# Side-chain edits in a minibinder against a DnaT-like ssDNA-binding protein

The target was a bacterial DnaT-like ssDNA-binding protein.

Target sequence: MPLIVETGQGIPNADSYVSLEDGRALAAKYGLELPEDDTAAEAALRNDAVYVGLFESQMCGRRVSANQALAFPRTGIDLHGFPQPSNVIPSLVIQAQVMA

Starting binder: ESLFQRYARRRLRREGGASSLSEDEFRRLLREAIEEARRERDEERLTRRLYRAFRRVGGAGARLNVAAVLLAKAANMDEETVIRRLEEAHAAA

Folding the sequences together gives this model.
Amino acid sequence: MPLIVETGQGIPNADSYVSLEDGRALAAKYGLELPEDDTAAEAALRNDAVYVGLFESQMCGRRVSANQALAFPRTGIDLHGFPQPSNVIPSLVIQAQVMA
Amino acid sequence: ESLFQRYARRRLRREGGASSLSEDEFRRLLREAIEEARRERDEERLTRRLYRAFRRVGGAGARLNVAAVLLAKAANMDEETVIRRLEEAHAAA
């Protein structure tokens, strides 16, 4: 079953911040490898997205939509006094998922 | 046991190995990593430096620690609460 990627819209059934293809490319950048089998790699990415979500109670701001499946996108995050956009997934979140 | 502790314990047990750091040294390393992440603007350089640092000190969970520090930066998470969650995960392992 293919990943349902959250890109900043607040998708109710998203299960990843990154596609399988982009996840493999990003992992390779850091010398990491996802499982060779696509189904196994998708499961690993879903698990990694779950890990990201386990920190949600500690995150600033709130989900953009009550019905979205994942902790991001969020509104109400300020970094050094600058409001962060609420319609994108920060690249650091994608990196965190892949590194997990 | 929280969902976080169960997930982290399973992952850390699979990776094996205990860190050579005392609890205080681990807390200090995490605090320094989070503070460094706040100053660094190059996301790729940050990720590489964090991964290298956590791998060097040994112990399981280097990747999980990196991910937590990156999230702390991205979501402006409170430093002390991130450290406490990771300490709980390593203690359960």

All structures and effects on binding described here were computed predictions, not measurements.

Trial 1. Y7F probably impaired binding relative to the parent, meaning the best design so far, here the starting binder. Y7, in binder helix 1, had hydrogen-bonded to the backbone of target N47 and rested against target Y51 and L54. Phenylalanine lay against target N47, V50 and L54, but lacked the hydroxyl for that bond and lost the contact with target Y51. Either loss may have mattered in this background. The edit was dropped.

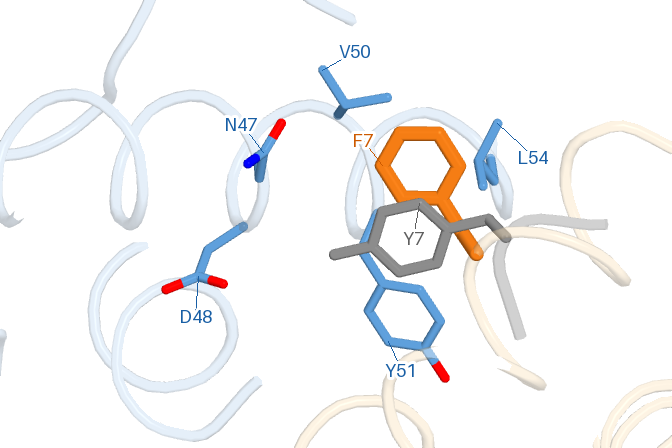
Y7F beside target N47, D48, V50, Y51 and L54, with the old side chain in gray, the new one in orange and target residues in blue. Only one of the repeated predictions is pictured each time, with dashes for its possible hydrogen bonds; the text goes by what most predictions agree on, which may be fewer bonds.

Trial 2. V66T was expected to leave the complex with the target about as stable as before. In binder helix 4, valine and threonine both touched target M99. The two are similarly sized and branched, which probably allowed a hydroxyl to replace a methyl at little cost. The parent was retained.

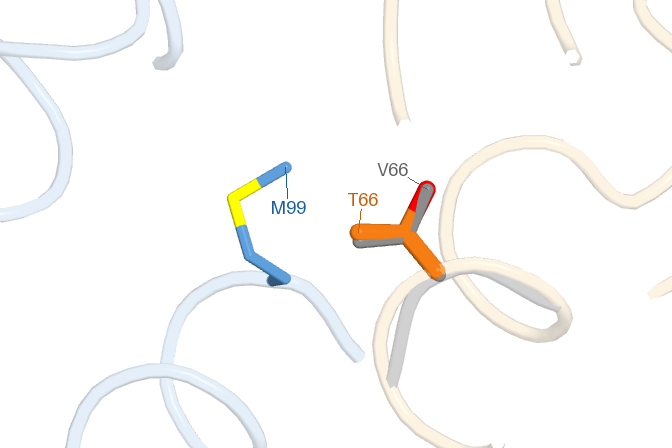
V66T beside target M99.

Trial 3. For I34L, the prediction was improved binding relative to the parent. Neither residue at this helix 2 position made lasting contact with the target. Elsewhere, binder R85 gained a hydrogen bond to target Q58, and binder L64 lost touch with target A100. The effect was presumably indirect, perhaps a change in how the binder's helices settled together, but the contacts did not establish a cause. I34L was carried forward.

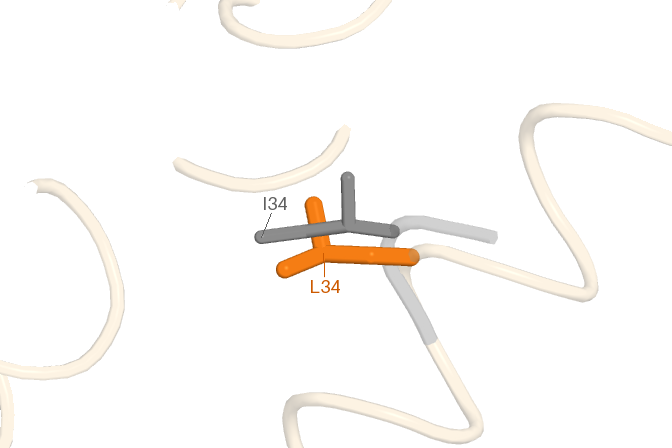
I34L, with no target residue near enough to be drawn.

Trial 4. With T47W present, the binder's hold on the target was predicted to loosen greatly. T47, in helix 3, had sat against target Y30 and M99 while hydrogen-bonding to target Q95. Tryptophan kept the nonpolar contacts but not the bond. Binder R48 and R63 also lost their bonds to the backbones of target K29 and V98, respectively, and R63 left target L32. The large ring probably displaced its neighbours at a site suited to a small polar residue. The edit was dropped.

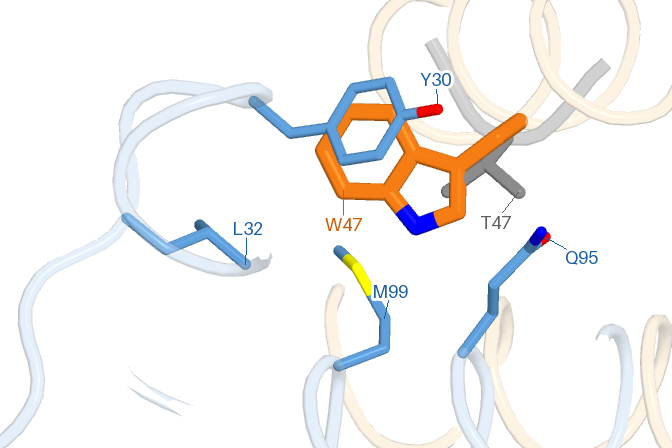
T47W beside target Y30, L32, Q95 and M99.

Trial 5. The model suggested that R48K/A68E/L71F severely hindered recognition of the target. The variant could not be placed reliably, so its contacts were unknown. In the parent, R48 of helix 3 bonded to the backbone of target K29 and leaned on target Y30. In helix 4, A68 faced target F55, and L71 nestled among target V52, F55, V93 and A96. A charge or a rigid ring could plausibly have disrupted this hydrophobic patch, though no edit was tested alone. None was kept.

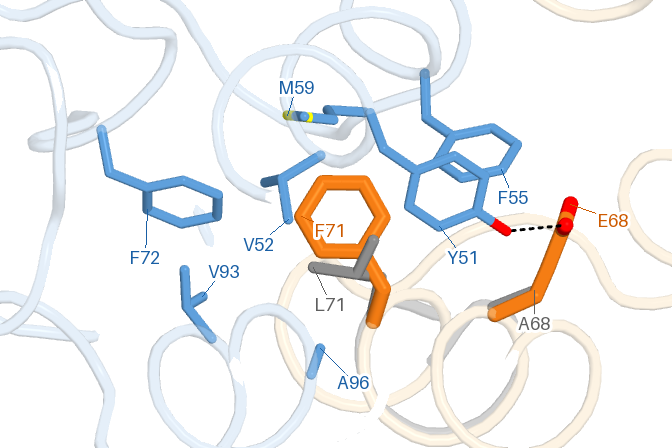
L71F and A68E beside target Y51, V52, F55, M59, F72, V93 and A96.

Trial 6. Carrying R63H, the binder formed a predicted interaction far weaker than the parent's. R63, in helix 4, had lain against target L32, M99 and A100 and hydrogen-bonded to the backbones of target V98, M99 and A100. Histidine preserved the packing but bonded only to M99. Arginine's reach and positive charge probably suited the backbone oxygens at the end of the target chain better than a short, largely neutral ring did. The parent was retained.

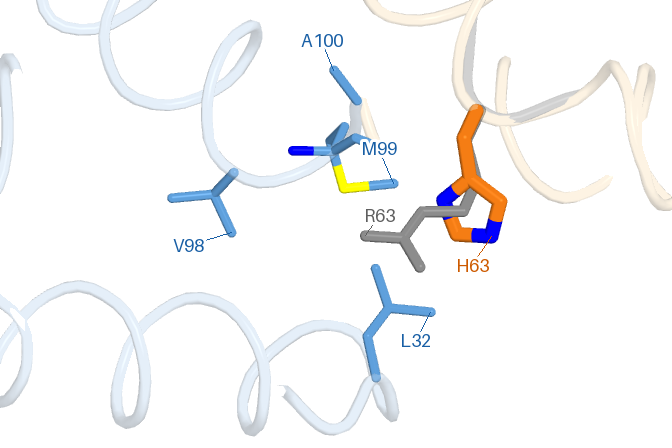
R63H beside target L32, V98, M99 and A100.

Trial 7. R85S probably impaired binding severely. From helix 5, R85 had hydrogen-bonded to the backbone of target L54, and had both bonded to and lain along target Q58. Serine kept only a bond to Q58. It was apparently too short to reach the backbone or supply the same packing surface. The edit was dropped.

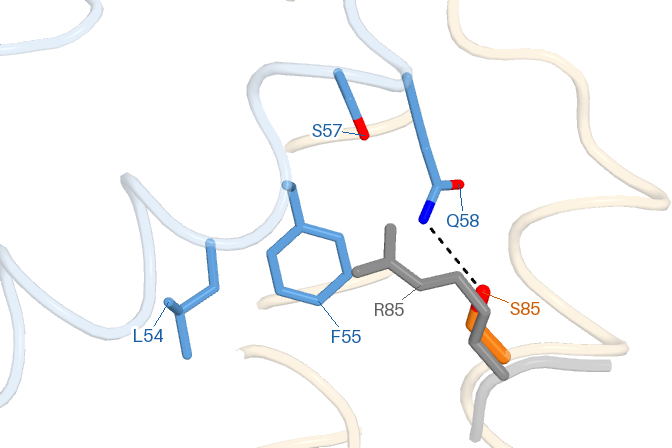
R85S beside target L54, F55, S57 and Q58.

Trial 8. E43Y/E44M/A67V was expected to weaken the complex greatly. In helix 3, Y43 touched target L79 and L92 but gave up the glutamate's hydrogen bonds to target S91 and Q95. M44 met target L26, K29 and Y30 but forfeited the salt bridge to K29. In helix 4, V67 added target M99 to the alanine's contacts with target Y51, A96 and A100. Binder E40, R41 and K73 gained contacts with target H80, while binder R48 and R63 each lost backbone bonding. The added contacts seemingly failed to repay the polar losses, although the blame could not be divided among the edits. None was kept.

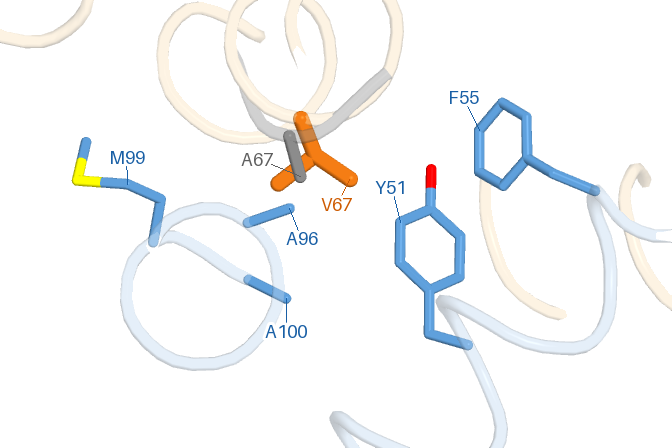
A67V beside target Y51, F55, A96, M99 and A100.

Trial 9. For R63P, the prediction was much weaker binding than the parent's. Proline touched only target A100, surrendering the arginine's hydrogen bonds and its contacts with target L32 and M99. Proline has no hydrogen-bond donor and little reach, so the result agreed with the inference from histidine that this site favored a long polar side chain. The edit was dropped.

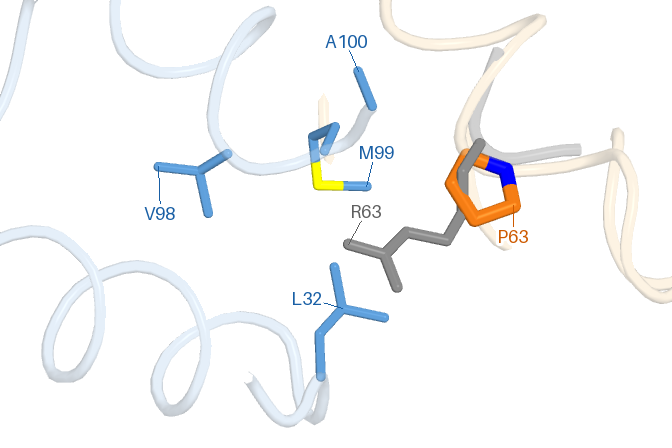
R63P beside target L32, V98, M99 and A100.

Trial 10. With L70M/L71F/A74T present, the binder's hold was predicted to loosen sharply, and no dependable arrangement of the complex emerged. All three positions lay on the target-facing side of helix 4. In the parent, L70 met target Q95 and A96, L71 occupied the hydrophobic patch, and A74 abutted target L92. Larger or differently shaped side chains may have spoiled a close fit. L71F was shared with trial 5, which made it a suspect without isolating its effect. The parent was retained.

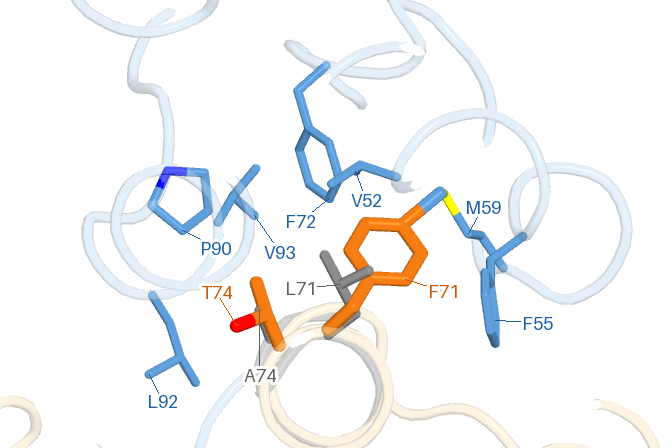
L71F and A74T beside target V52, F55, M59, F72, P90, L92 and V93.

Trial 11. The model suggested that R63P/L64P/K73A, all in helix 4, strongly hindered recognition. P63 only grazed target M99 and A100, and A73 brushed target L79 and L92 where lysine had rested on L92. P64 preserved the leucine's packing and backbone hydrogen bond with target Y51. Elsewhere, binder F4 lost contact with target Y51, binder N76 left target L79, and binder R48 lost its bond to target K29. R63P alone had already carried a large predicted penalty, so little could be concluded about the other edits. None was kept.

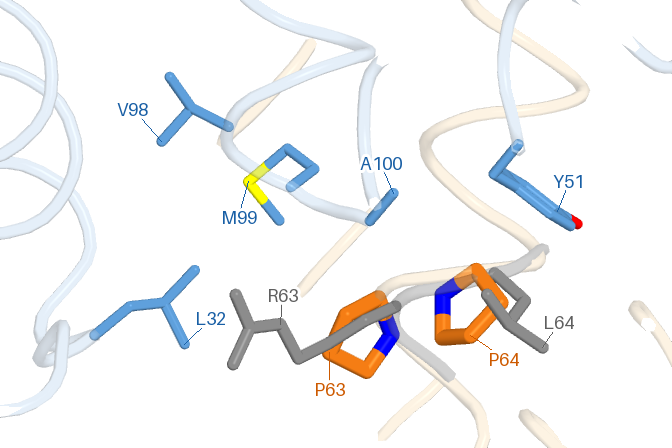
R63P and L64P beside target L32, Y51, V98, M99 and A100.

Trial 12. Carrying R48E/R63K/L70E, the binder formed a far weaker predicted interaction than the parent did, with a placement too uncertain to yield contacts. Glutamate at 48 could not have donated the arginine's hydrogen bond to the backbone of target K29. Lysine at 63 retained the charge but offered fewer donors, and glutamate at 70 put a charge where leucine had met target Q95 and A96. Any of these might have contributed. The parent was retained.

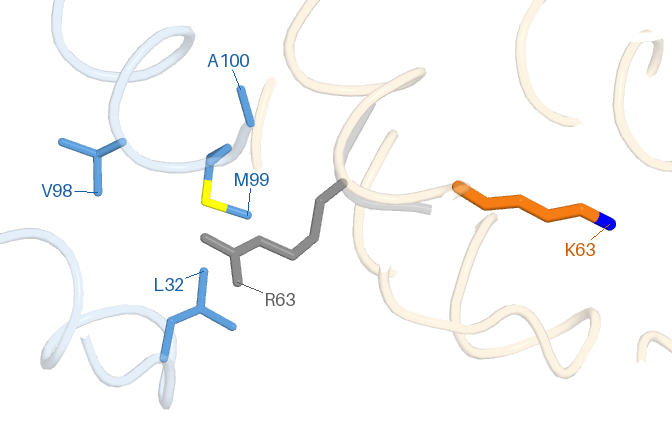
R63K, with the variant superimposed on the parent's pose, beside target L32, V98, M99 and A100.

Trial 13. A67L/A75F/D78E probably impaired binding heavily, and the model found no trustworthy binding mode. In the parent's helix 4, A67 fitted against target Y51, A96 and A100, while A75 touched target M59 and shared a backbone hydrogen bond with target C60. Binder D78, in a loop, only skimmed target Q58. Crowding at the two alanine sites was a plausible but untested explanation. None of the edits was kept.

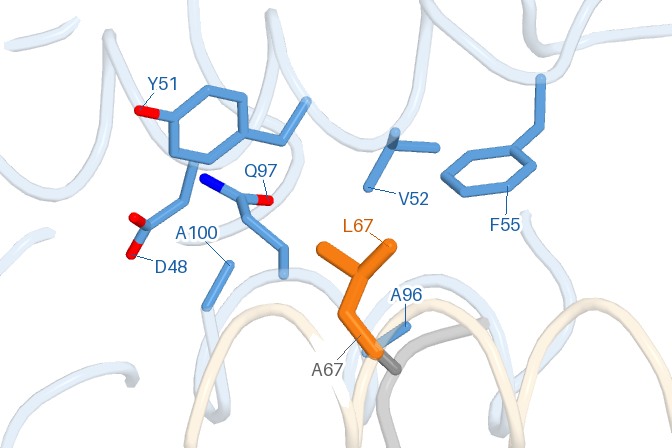
A67L beside target D48, Y51, V52, F55, A96, Q97 and A100.

Trial 14. E44R was expected to weaken the complex. The helix 3 glutamate had formed a salt bridge with target K29. Arginine still touched that lysine but placed a positive charge beside it, probably turning attraction into repulsion. Binder R85 also lost its hydrogen bond to target Q58. The edit was dropped.

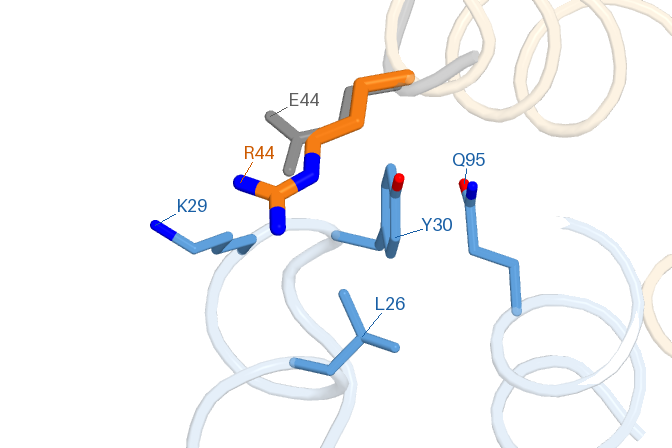
E44R beside target L26, K29, Y30 and Q95.

Trial 15. For L3P/Y7F/E43D, the prediction was improved binding relative to the parent. In helix 1, P3 made only glancing contact with target L54, as leucine had. F7 lost the tyrosine's hydrogen bond but lay against target N47, V50, Y51 and L54, retaining the Y51 contact that it had lacked in trial 1. D43 kept the bond to target S91 and the contact with target L92, but not the bond to target Q95. Binder R11 gained a hydrogen bond to target N47, while binder E44 lost its packing against target K29 and binder R63 its bond to target V98. Since Y7F alone had been unfavorable in the starting binder, its effect may have depended on context, or the other edits may have outweighed it. All three were carried forward.

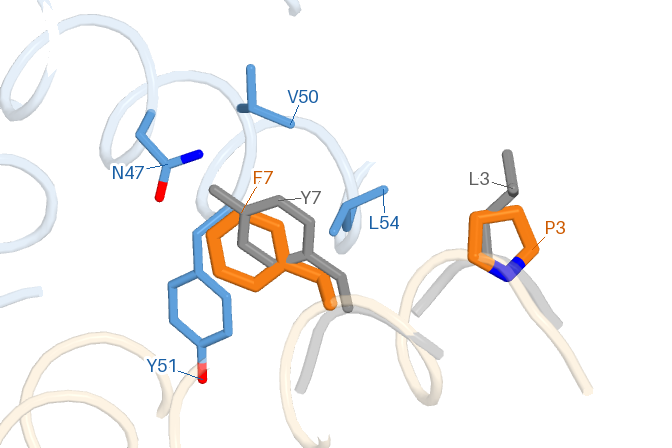
Y7F and L3P beside target N47, V50, Y51 and L54.

Trial 16. With F7Y/D43E/Y51W present, the binder's hold was predicted to loosen. Y7 regained its bond to the backbone of target N47 but left target V50, and E43 made the same contacts as the aspartate. Binder W51, in helix 3, kept the tyrosine's contacts with target L32 and M99 and added a bond to the backbone of target Y30. Binder R41 and K73 reached target H80, and K73 also touched target L79. However, binder R11 lost its bond to target N47, and binder R63 left target L32. These mixed changes did not clearly explain the outcome. The parent was retained.

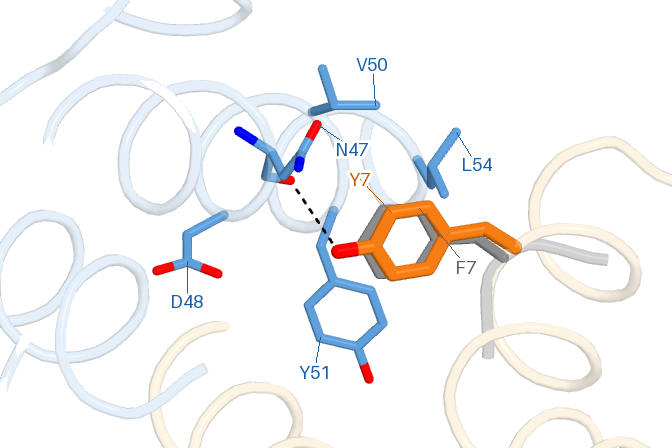
F7Y beside target N47, D48, V50, Y51 and L54.

The best design overall came from trial 15 and carried L3P/Y7F/I34L/E43D. Its interface was modelled with confidence, and its predicted binding was far better than that of the starting binder.

Final binder: ESPFQRFARRRLRREGGASSLSEDEFRRLLREALEEARRERDDERLTRRLYRAFRRVGGAGARLNVAAVLLAKAANMDEETVIRRLEEAHAAA

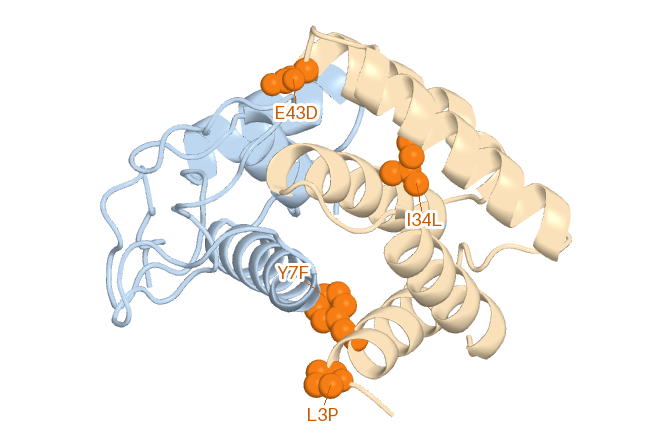
The whole final complex, with the target in pale blue, the binder in pale orange and the side chains that differ from the start as orange spheres.

For this target, the predictions favored a close-fitting nonpolar face on binder helix 4. L71 sat among target V52, F55, V93 and A96, supported by L70 and by alanines at 67, 68, 74 and 75. Variants with bulk or charge added to this face fared badly, though always with several edits at once. Position 66 tolerated valine or threonine. Aromatic residues at binder positions 4 and 7 covered target Y51 and L54, with the choice between phenylalanine and tyrosine at 7 left unresolved.

Around this face, the predictions favored arginine at binder position 63, against the end of the target chain, and at 85, reaching target L54 and Q58. They also favored a small polar residue at 47 for target Q95 and an acidic one at 44 for target K29. An acidic residue at 43 bonded to target S91, and binder R11 paired with target D48, although neither position was tested alone. The clearest changes to avoid were shortening R63 or R85, placing a large ring at 47, and setting a positive charge opposite target K29.